Designing a minibinder against a BMC domain-containing protein

The target is a BMC domain-containing protein from Lutispora.

Target sequence: MAGGALGLIEVVGLTTALAALDAACKNADVRLVGCEKVIGVDKAISITIEIAGQVAAVQSSVEAGEIAAKKVGKVIAVHVIPRPHEELEQIFMKFEEKYNQILLDNKIEEEK

Starting binder sequence: MNDRFLFALFANMVSQFKESPEDDEEDEELLKEFVKEFEKFFEKRLKNAGDDEKAEAEYYLKYTKEVLN

Computed backbone of the complex, before any changes:
């Protein structure tokens, strides 16, 4: 069974997270499958982006994302975690369901 | 292509802020700052974009403020 990976890039601030994700997605065939915010006691916002794809693609994209993010802001941590393809697809489908609900709640039309 | 993922990241963050308790004034200020940061990021992207990326960036920039509603 071919396996994939889940890549995590934890950074400080939205602009840093956007730079990381943009670079990661341009680097290789990976998909955004999750994101979490944590607000610290000093009101700093850390954001973890979660990307998925084949192991080599995720390894390369996490590296590219980290490099880009460091030019903009602080990178707290990066991780690459091998995962079965079936698990990654389930994670992606749940994320897409949430995203589609957000679009509906805000009356945003999907571009085809 | 990856502009969809960038907007998905932004939209999910805004959604997570809205799910916070309504009495948290600091969360509302952070949300406003998030929207401004995203707008600035996409405005820069629009100025530097090629033709294909420009149309996609304009689409998502159009909807950025609607996520606040």

All structures and binding effects here are computed predictions rather than measurements.

Step 1 makes the mutations Gln16Arg/Phe17Glu/Phe38Lys in the starting binder, which is the reference until a variant improves on it. The predicted call: far worse. In the reference, Gln16 hydrogen-bonds to the target backbone at Cys35 and Lys37, while Phe17 and Phe38 rest against target Lys37 and Leu18, respectively. The variant cannot be placed reliably, but trading two aromatic rings for charges plausibly costs nonpolar packing.

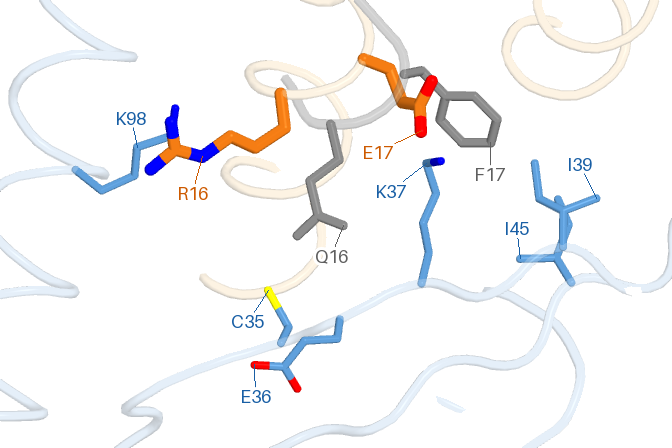
Gln16Arg/Phe17Glu laid onto the reference pose near target Cys35 and Lys37, with old side chains gray, new ones orange and target residues blue. Dashes in these pictures mark polar contacts in a single prediction; only those that persist from model to model count as bonds in the text.

If the binder undergoes Leu9Met/Asp27Ile/Phe41Val, as in step 2, its complex is expected to form far less readily. Binder Leu9 sits among target Ala17, Leu18, Leu21, Cys35 and Ile49, and binder Phe41 covers that same Leu18; Asp27 only grazes the target. No dependable structure emerges. Methionine may fit the hydrophobic patch poorly, or valine may be too short to replace the ring.

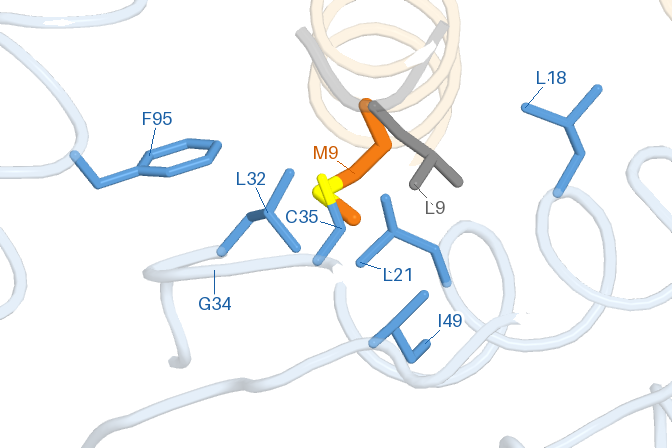
Leu9Met laid onto the reference pose among target Leu18, Leu21, Cys35 and Ile49.

In step 3, modelling places Ser15Leu/Phe34Tyr/Glu66Met far below the reference. Leucine lacks the hydroxyl with which binder Ser15 bonds to target Lys98. Tyrosine, conversely, adds a hydroxyl where binder Phe34 meets target Leu14, Ile45 and Ile47, whose side chains offer it no partner. Either could hurt, though the variant's position is too uncertain to tell.

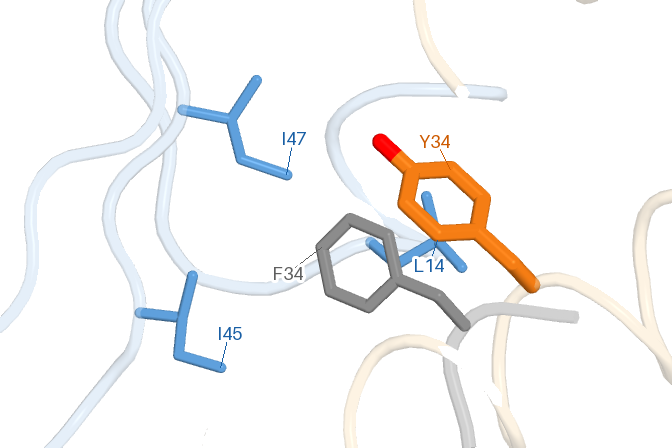
Phe34Tyr beside target Leu14, Ile45 and Ile47.

The step 4 variant, Asn12Asp/Phe17Met/Phe41Tyr, is predicted to bind far less tightly than the reference. The original side chains lie against target Cys35, Lys37 and Leu18, respectively. Aspartate keeps asparagine's shape but adds a charge, which is costly to shield from water. That is only one possible cause, since the new contacts cannot be modelled with confidence.

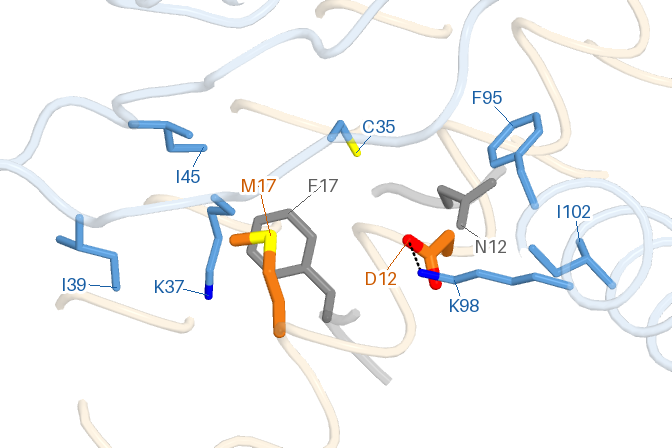
Asn12Asp/Phe17Met near target Cys35, Lys37 and Phe95.

Step 5 tries Asn12Met/Met13Trp/Gln16Ile, and the computed verdict is far worse. All three positions lie on the binder's first helix, facing the target strand from Cys35 to Lys37. No trustworthy pose results. Tryptophan may crowd the strand, and isoleucine's side chain cannot make glutamine's hydrogen bonds to the target backbone.

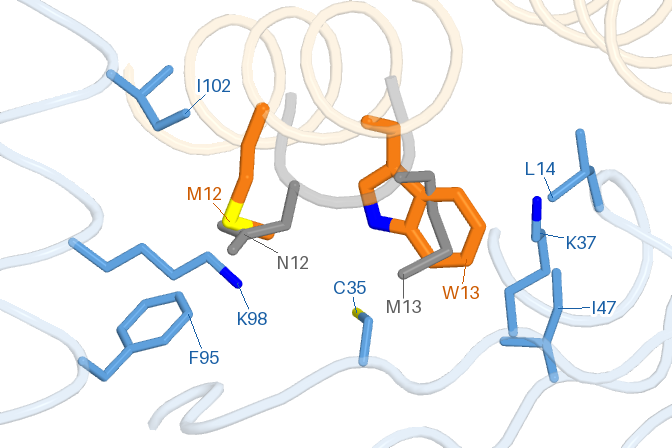
Asn12Met/Met13Trp near target Cys35, Lys37 and Ile47.

With Glu19Lys/Phe41Tyr/Val67Ser in step 6, the complex is predicted to form much less readily. Binder Glu19 makes a salt bridge with target Lys98, so lysine could turn attraction into repulsion. Phe41Tyr again adds a polar group near target Leu18, while binder Val67 is peripheral. The model settles on no clear arrangement that could separate these effects.

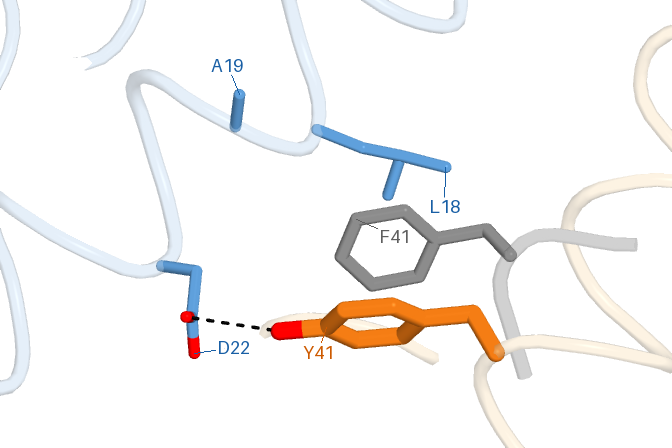
Phe41Tyr beside target Leu18, Ala19 and Asp22.

Prediction for step 7 puts Phe7Leu/Arg45Val/Asn69Ser far beneath the reference. Binder Phe7 nestles against target Tyr99 and Ile108, binder Arg45 pairs with target Asp22, and Asn69 hardly reaches the target. Losing the ring or the salt bridge seems the likelier cause, although there is no reliable pose to inspect.

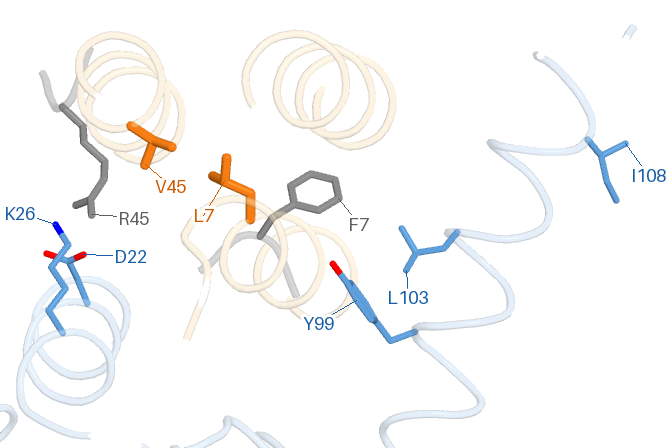
Phe7Leu/Arg45Val with target Asp22, Lys26, Tyr99 and Ile108.

The Phe17Ser/Phe34Val/Glu66Met variant of step 8 is expected to bind less tightly than the reference. Binder Ser17 scarcely reaches target Lys37, and binder Val34 keeps target Leu14 but loses Ile45 and Ile47. Met66 finds no lasting partner on the target, and the binder's Glu19 salt bridge disappears. Some new packing appears, including binder Ala11 against target Tyr99, but apparently too little to compensate.

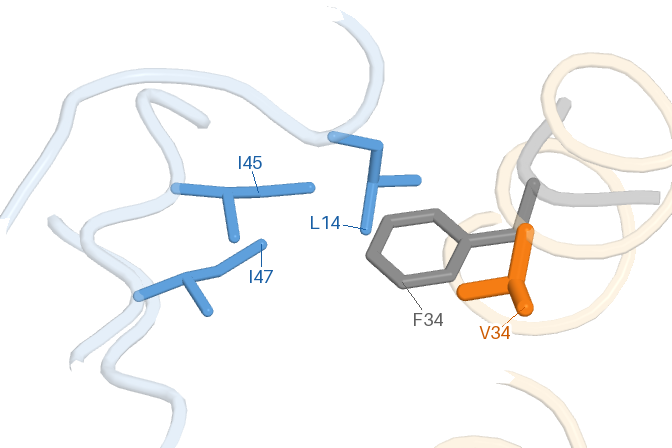
Phe34Val beside target Leu14, Ile45 and Ile47.

For step 9, Asn12Thr/Gln16Met/Tyr59Ala, the predicted call is far worse. Binder Asn12 touches target Cys35, while binder Gln16 and Tyr59 both hydrogen-bond to the target backbone, the tyrosine at Glu109 and Glu111. Methionine and alanine side chains cannot make such bonds, which may explain why no convincing complex is found.

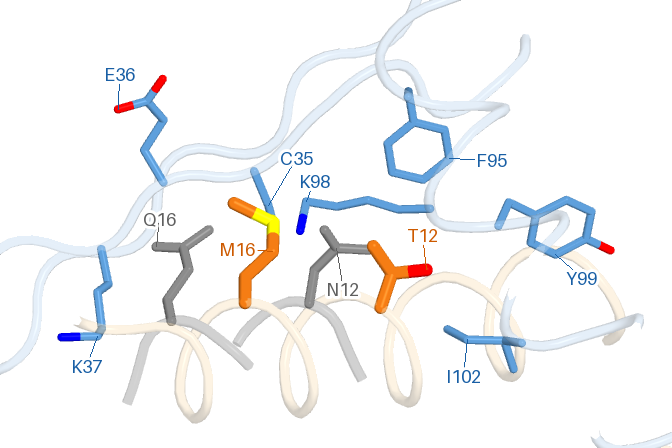
Asn12Thr/Gln16Met near target Cys35, Lys37 and Phe95.

If the binder takes on Phe34Leu/Tyr63Met/Glu66Arg, as in step 10, its complex is expected to form more readily. Binder Leu34 retains target Leu14 while giving up Ile45 and Ile47, and binder Met63 takes over tyrosine's contact with target Ile108. Where Glu66 only brushes the target, Arg66 hydrogen-bonds to the backbone of target Lys107 and lies against Ile108. Arginine's long stem and hydrogen-donating tip seem suited to this loop, though no mutation is tested alone. All three carry forward as the new reference.

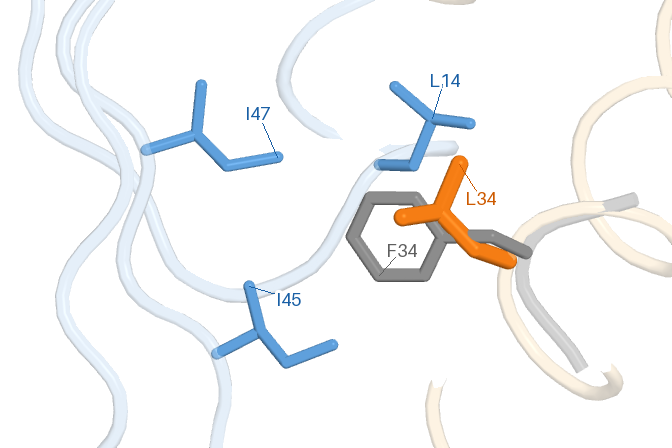
Phe34Leu beside target Leu14, Ile45 and Ile47.

In step 11, modelling ranks Phe5Met/Glu37Gly/Arg66Ile below the reference. Binder Met5 keeps the ring's partners, target Cys25, Arg31 and Leu32. Binder Gly37 bonds to target Thr15 through its backbone but loses glutamate's hold on target Leu14. Binder Ile66 still touches target Ile108 without bonding to Lys107. The lost hydrogen bonds may contribute to the decline.

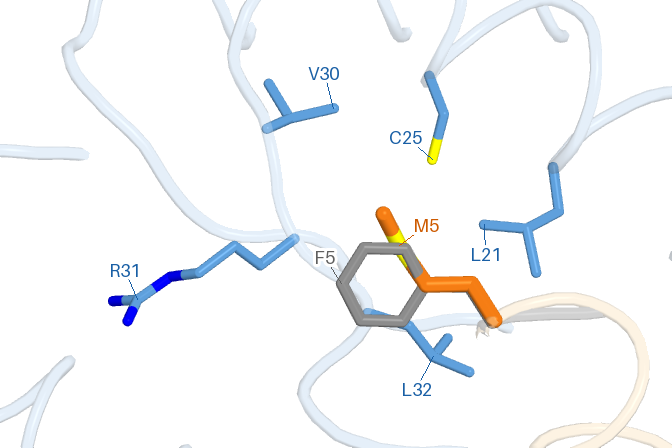
Phe5Met among target Cys25, Arg31 and Leu32.

The step 12 variant, Asn12Thr/Met13Ile/Gln16Met, is predicted to bind about as tightly as the reference, which stays in place. All three new side chains touch target Cys35, but the hydrogen bonds of binder Gln16 vanish, so nonpolar packing may be compensating. Asn12Thr/Gln16Met also appears in step 9. Its tolerance here casts suspicion on Tyr59Ala there, although the surrounding sequences differ.

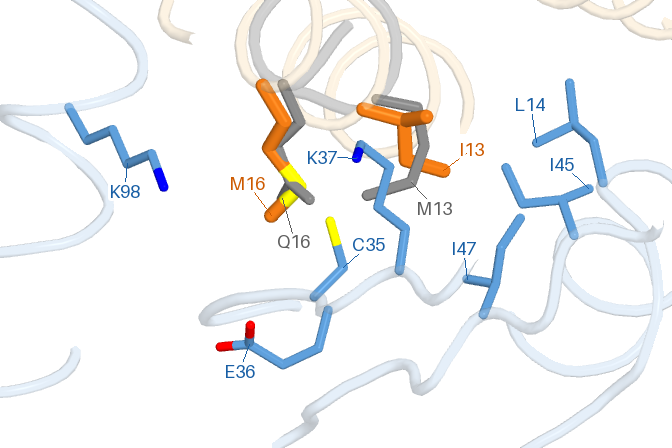
Met13Ile/Gln16Met near target Cys35, Lys37 and Ile47.

Step 13 introduces Leu6Gln/Lys18His/Leu34Pro, and the computed call is far worse. Binder Leu6 contacts target Leu18, Leu21 and Asp22, binder Lys18 bonds to target Asn106, and binder Leu34 meets target Leu14. The variant has no well-defined placement. Glutamine may be too polar beside the leucines, and proline, lacking a backbone amide hydrogen, probably disrupts the binder's second helix.

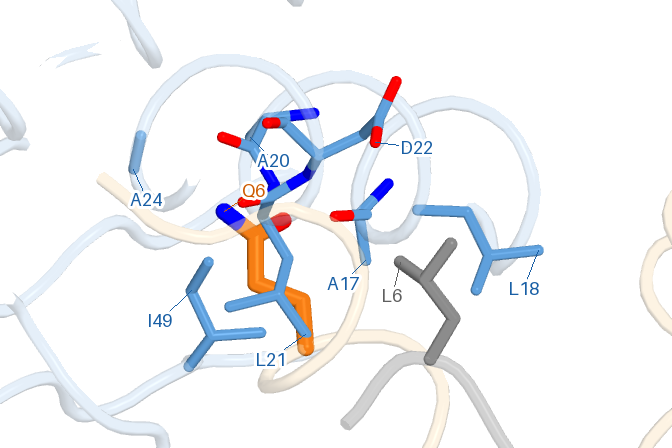
Leu6Gln laid onto the reference pose near target Leu18, Leu21 and Asp22.

Given Ala8Arg/Asn12Gln/Arg45Val in step 14, the complex is predicted to form far less readily. Binder Arg8 gains a salt bridge with target Glu96 but appears to displace binder Arg4, which loses target Glu96, Glu110 and Tyr99. Binder Val45 gives up the bridge to target Asp22. Although binder Gln12 adds contact with target Ile102, the gains seem not to repay the lost charge pairing.

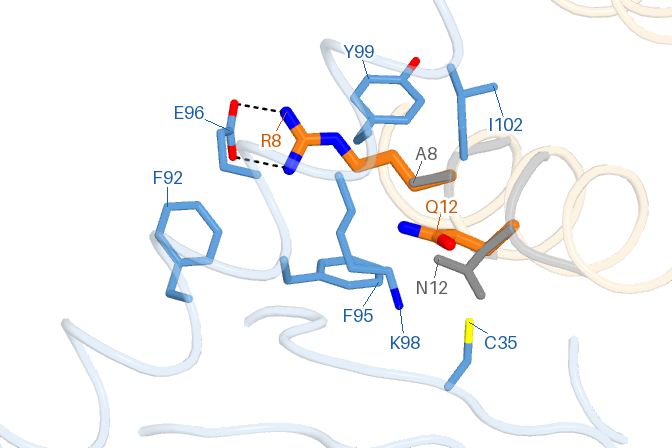
Ala8Arg/Asn12Gln near target Phe95, Glu96, Tyr99 and Ile102.

Modelling of step 15, Asn12Thr/Met13Ile/Leu30Tyr, places it above the reference. Binder Thr12 keeps target Cys35 and Phe95, while binder Ile13 keeps target Cys35 and Ile47 but releases Glu36 and Lys37. Binder Tyr30 preserves leucine's contacts with target Ile39, Lys43 and Ile45 and adds a hydrogen bond to the Lys43 backbone. Comparison with step 12 points toward the tyrosine, but this variant also retains binder Gln16, so the credit cannot be assigned. All three mutations enter the reference.

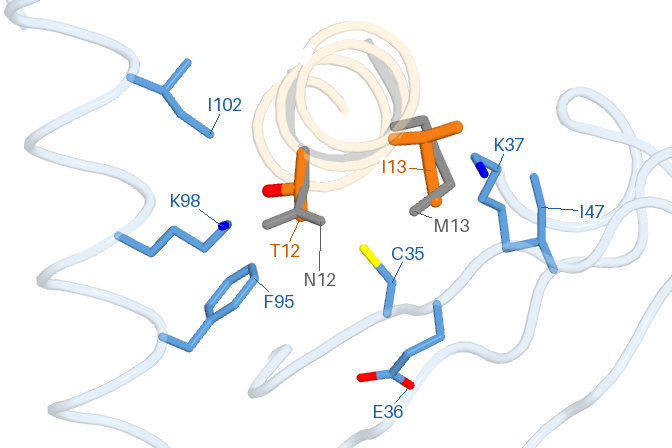
Asn12Thr/Met13Ile near target Cys35, Ile47 and Phe95.

The Arg4Leu/Phe17Ile/Tyr59Ala variant of step 16 is expected to bind far less tightly than the reference. Binder Leu4 still touches target Tyr99 but cannot pair with Glu96 or Glu110. Binder Ile17 keeps target Lys37 while losing Ile39 and Ile45, and binder Ala59 lets go of target Glu109. Binder Phe7 also shifts from target Tyr99 and Ile108 to Leu103. The damage is probably spread over several sites.

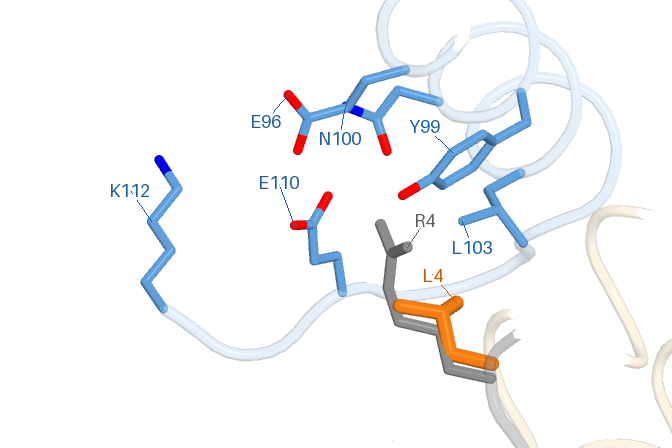
Arg4Leu near target Glu96, Tyr99 and Glu110.

The best design overall comes from step 15. It carries Asn12Thr/Met13Ile/Leu30Tyr/Phe34Leu/Tyr63Met/Glu66Arg, has a confidently modelled interface and is predicted to be far better than the starting binder.

Final sequence: MNDRFLFALFATIVSQFKESPEDDEEDEEYLKELVKEFEKFFEKRLKNAGDDEKAEAEYYLKMTKRVLN

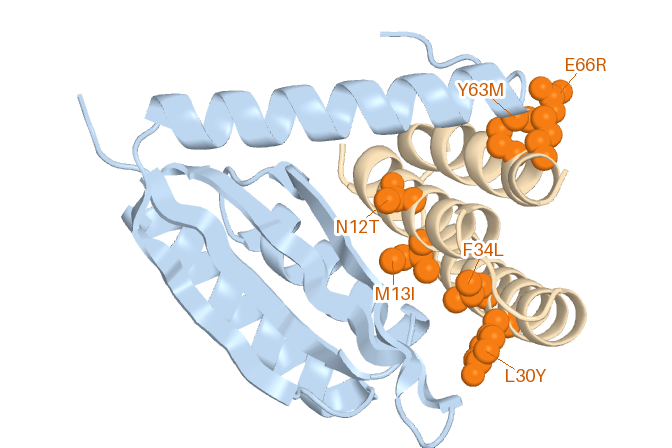
The whole final complex, with the target pale blue, the binder pale orange and side chains that differ from the start as orange spheres.

The predictions favor a hydrophobic center, with binder Phe5, Leu6, Leu9, Phe38 and Phe41 covering the target surface around Leu18, Leu21 and Cys25. Compact Thr12 and Ile13 on the binder suit target Cys35, while binder Phe7 and a small Ala8 sit against target Tyr99. The favored design has rings at binder positions 17 and 30 for target Ile39 and Ile45, and leucine at binder position 34 for target Leu14.

Around this center, the predictions favor binder arginines at position 4, for target Glu96 and Glu110, and position 45, for target Asp22. They also favor side chains that hydrogen-bond to the target backbone: binder Tyr30, Glu37, Tyr59 and Arg66, along with the apparently more replaceable Gln16. Because mutations always come in groups, each preference is an inference. Taken together, the predictions argue against adding charge or polarity to the hydrophobic center, shrinking the binder's rings at positions 17 and 59, crowding or removing its salt-bridging arginines, and putting proline inside an interface helix.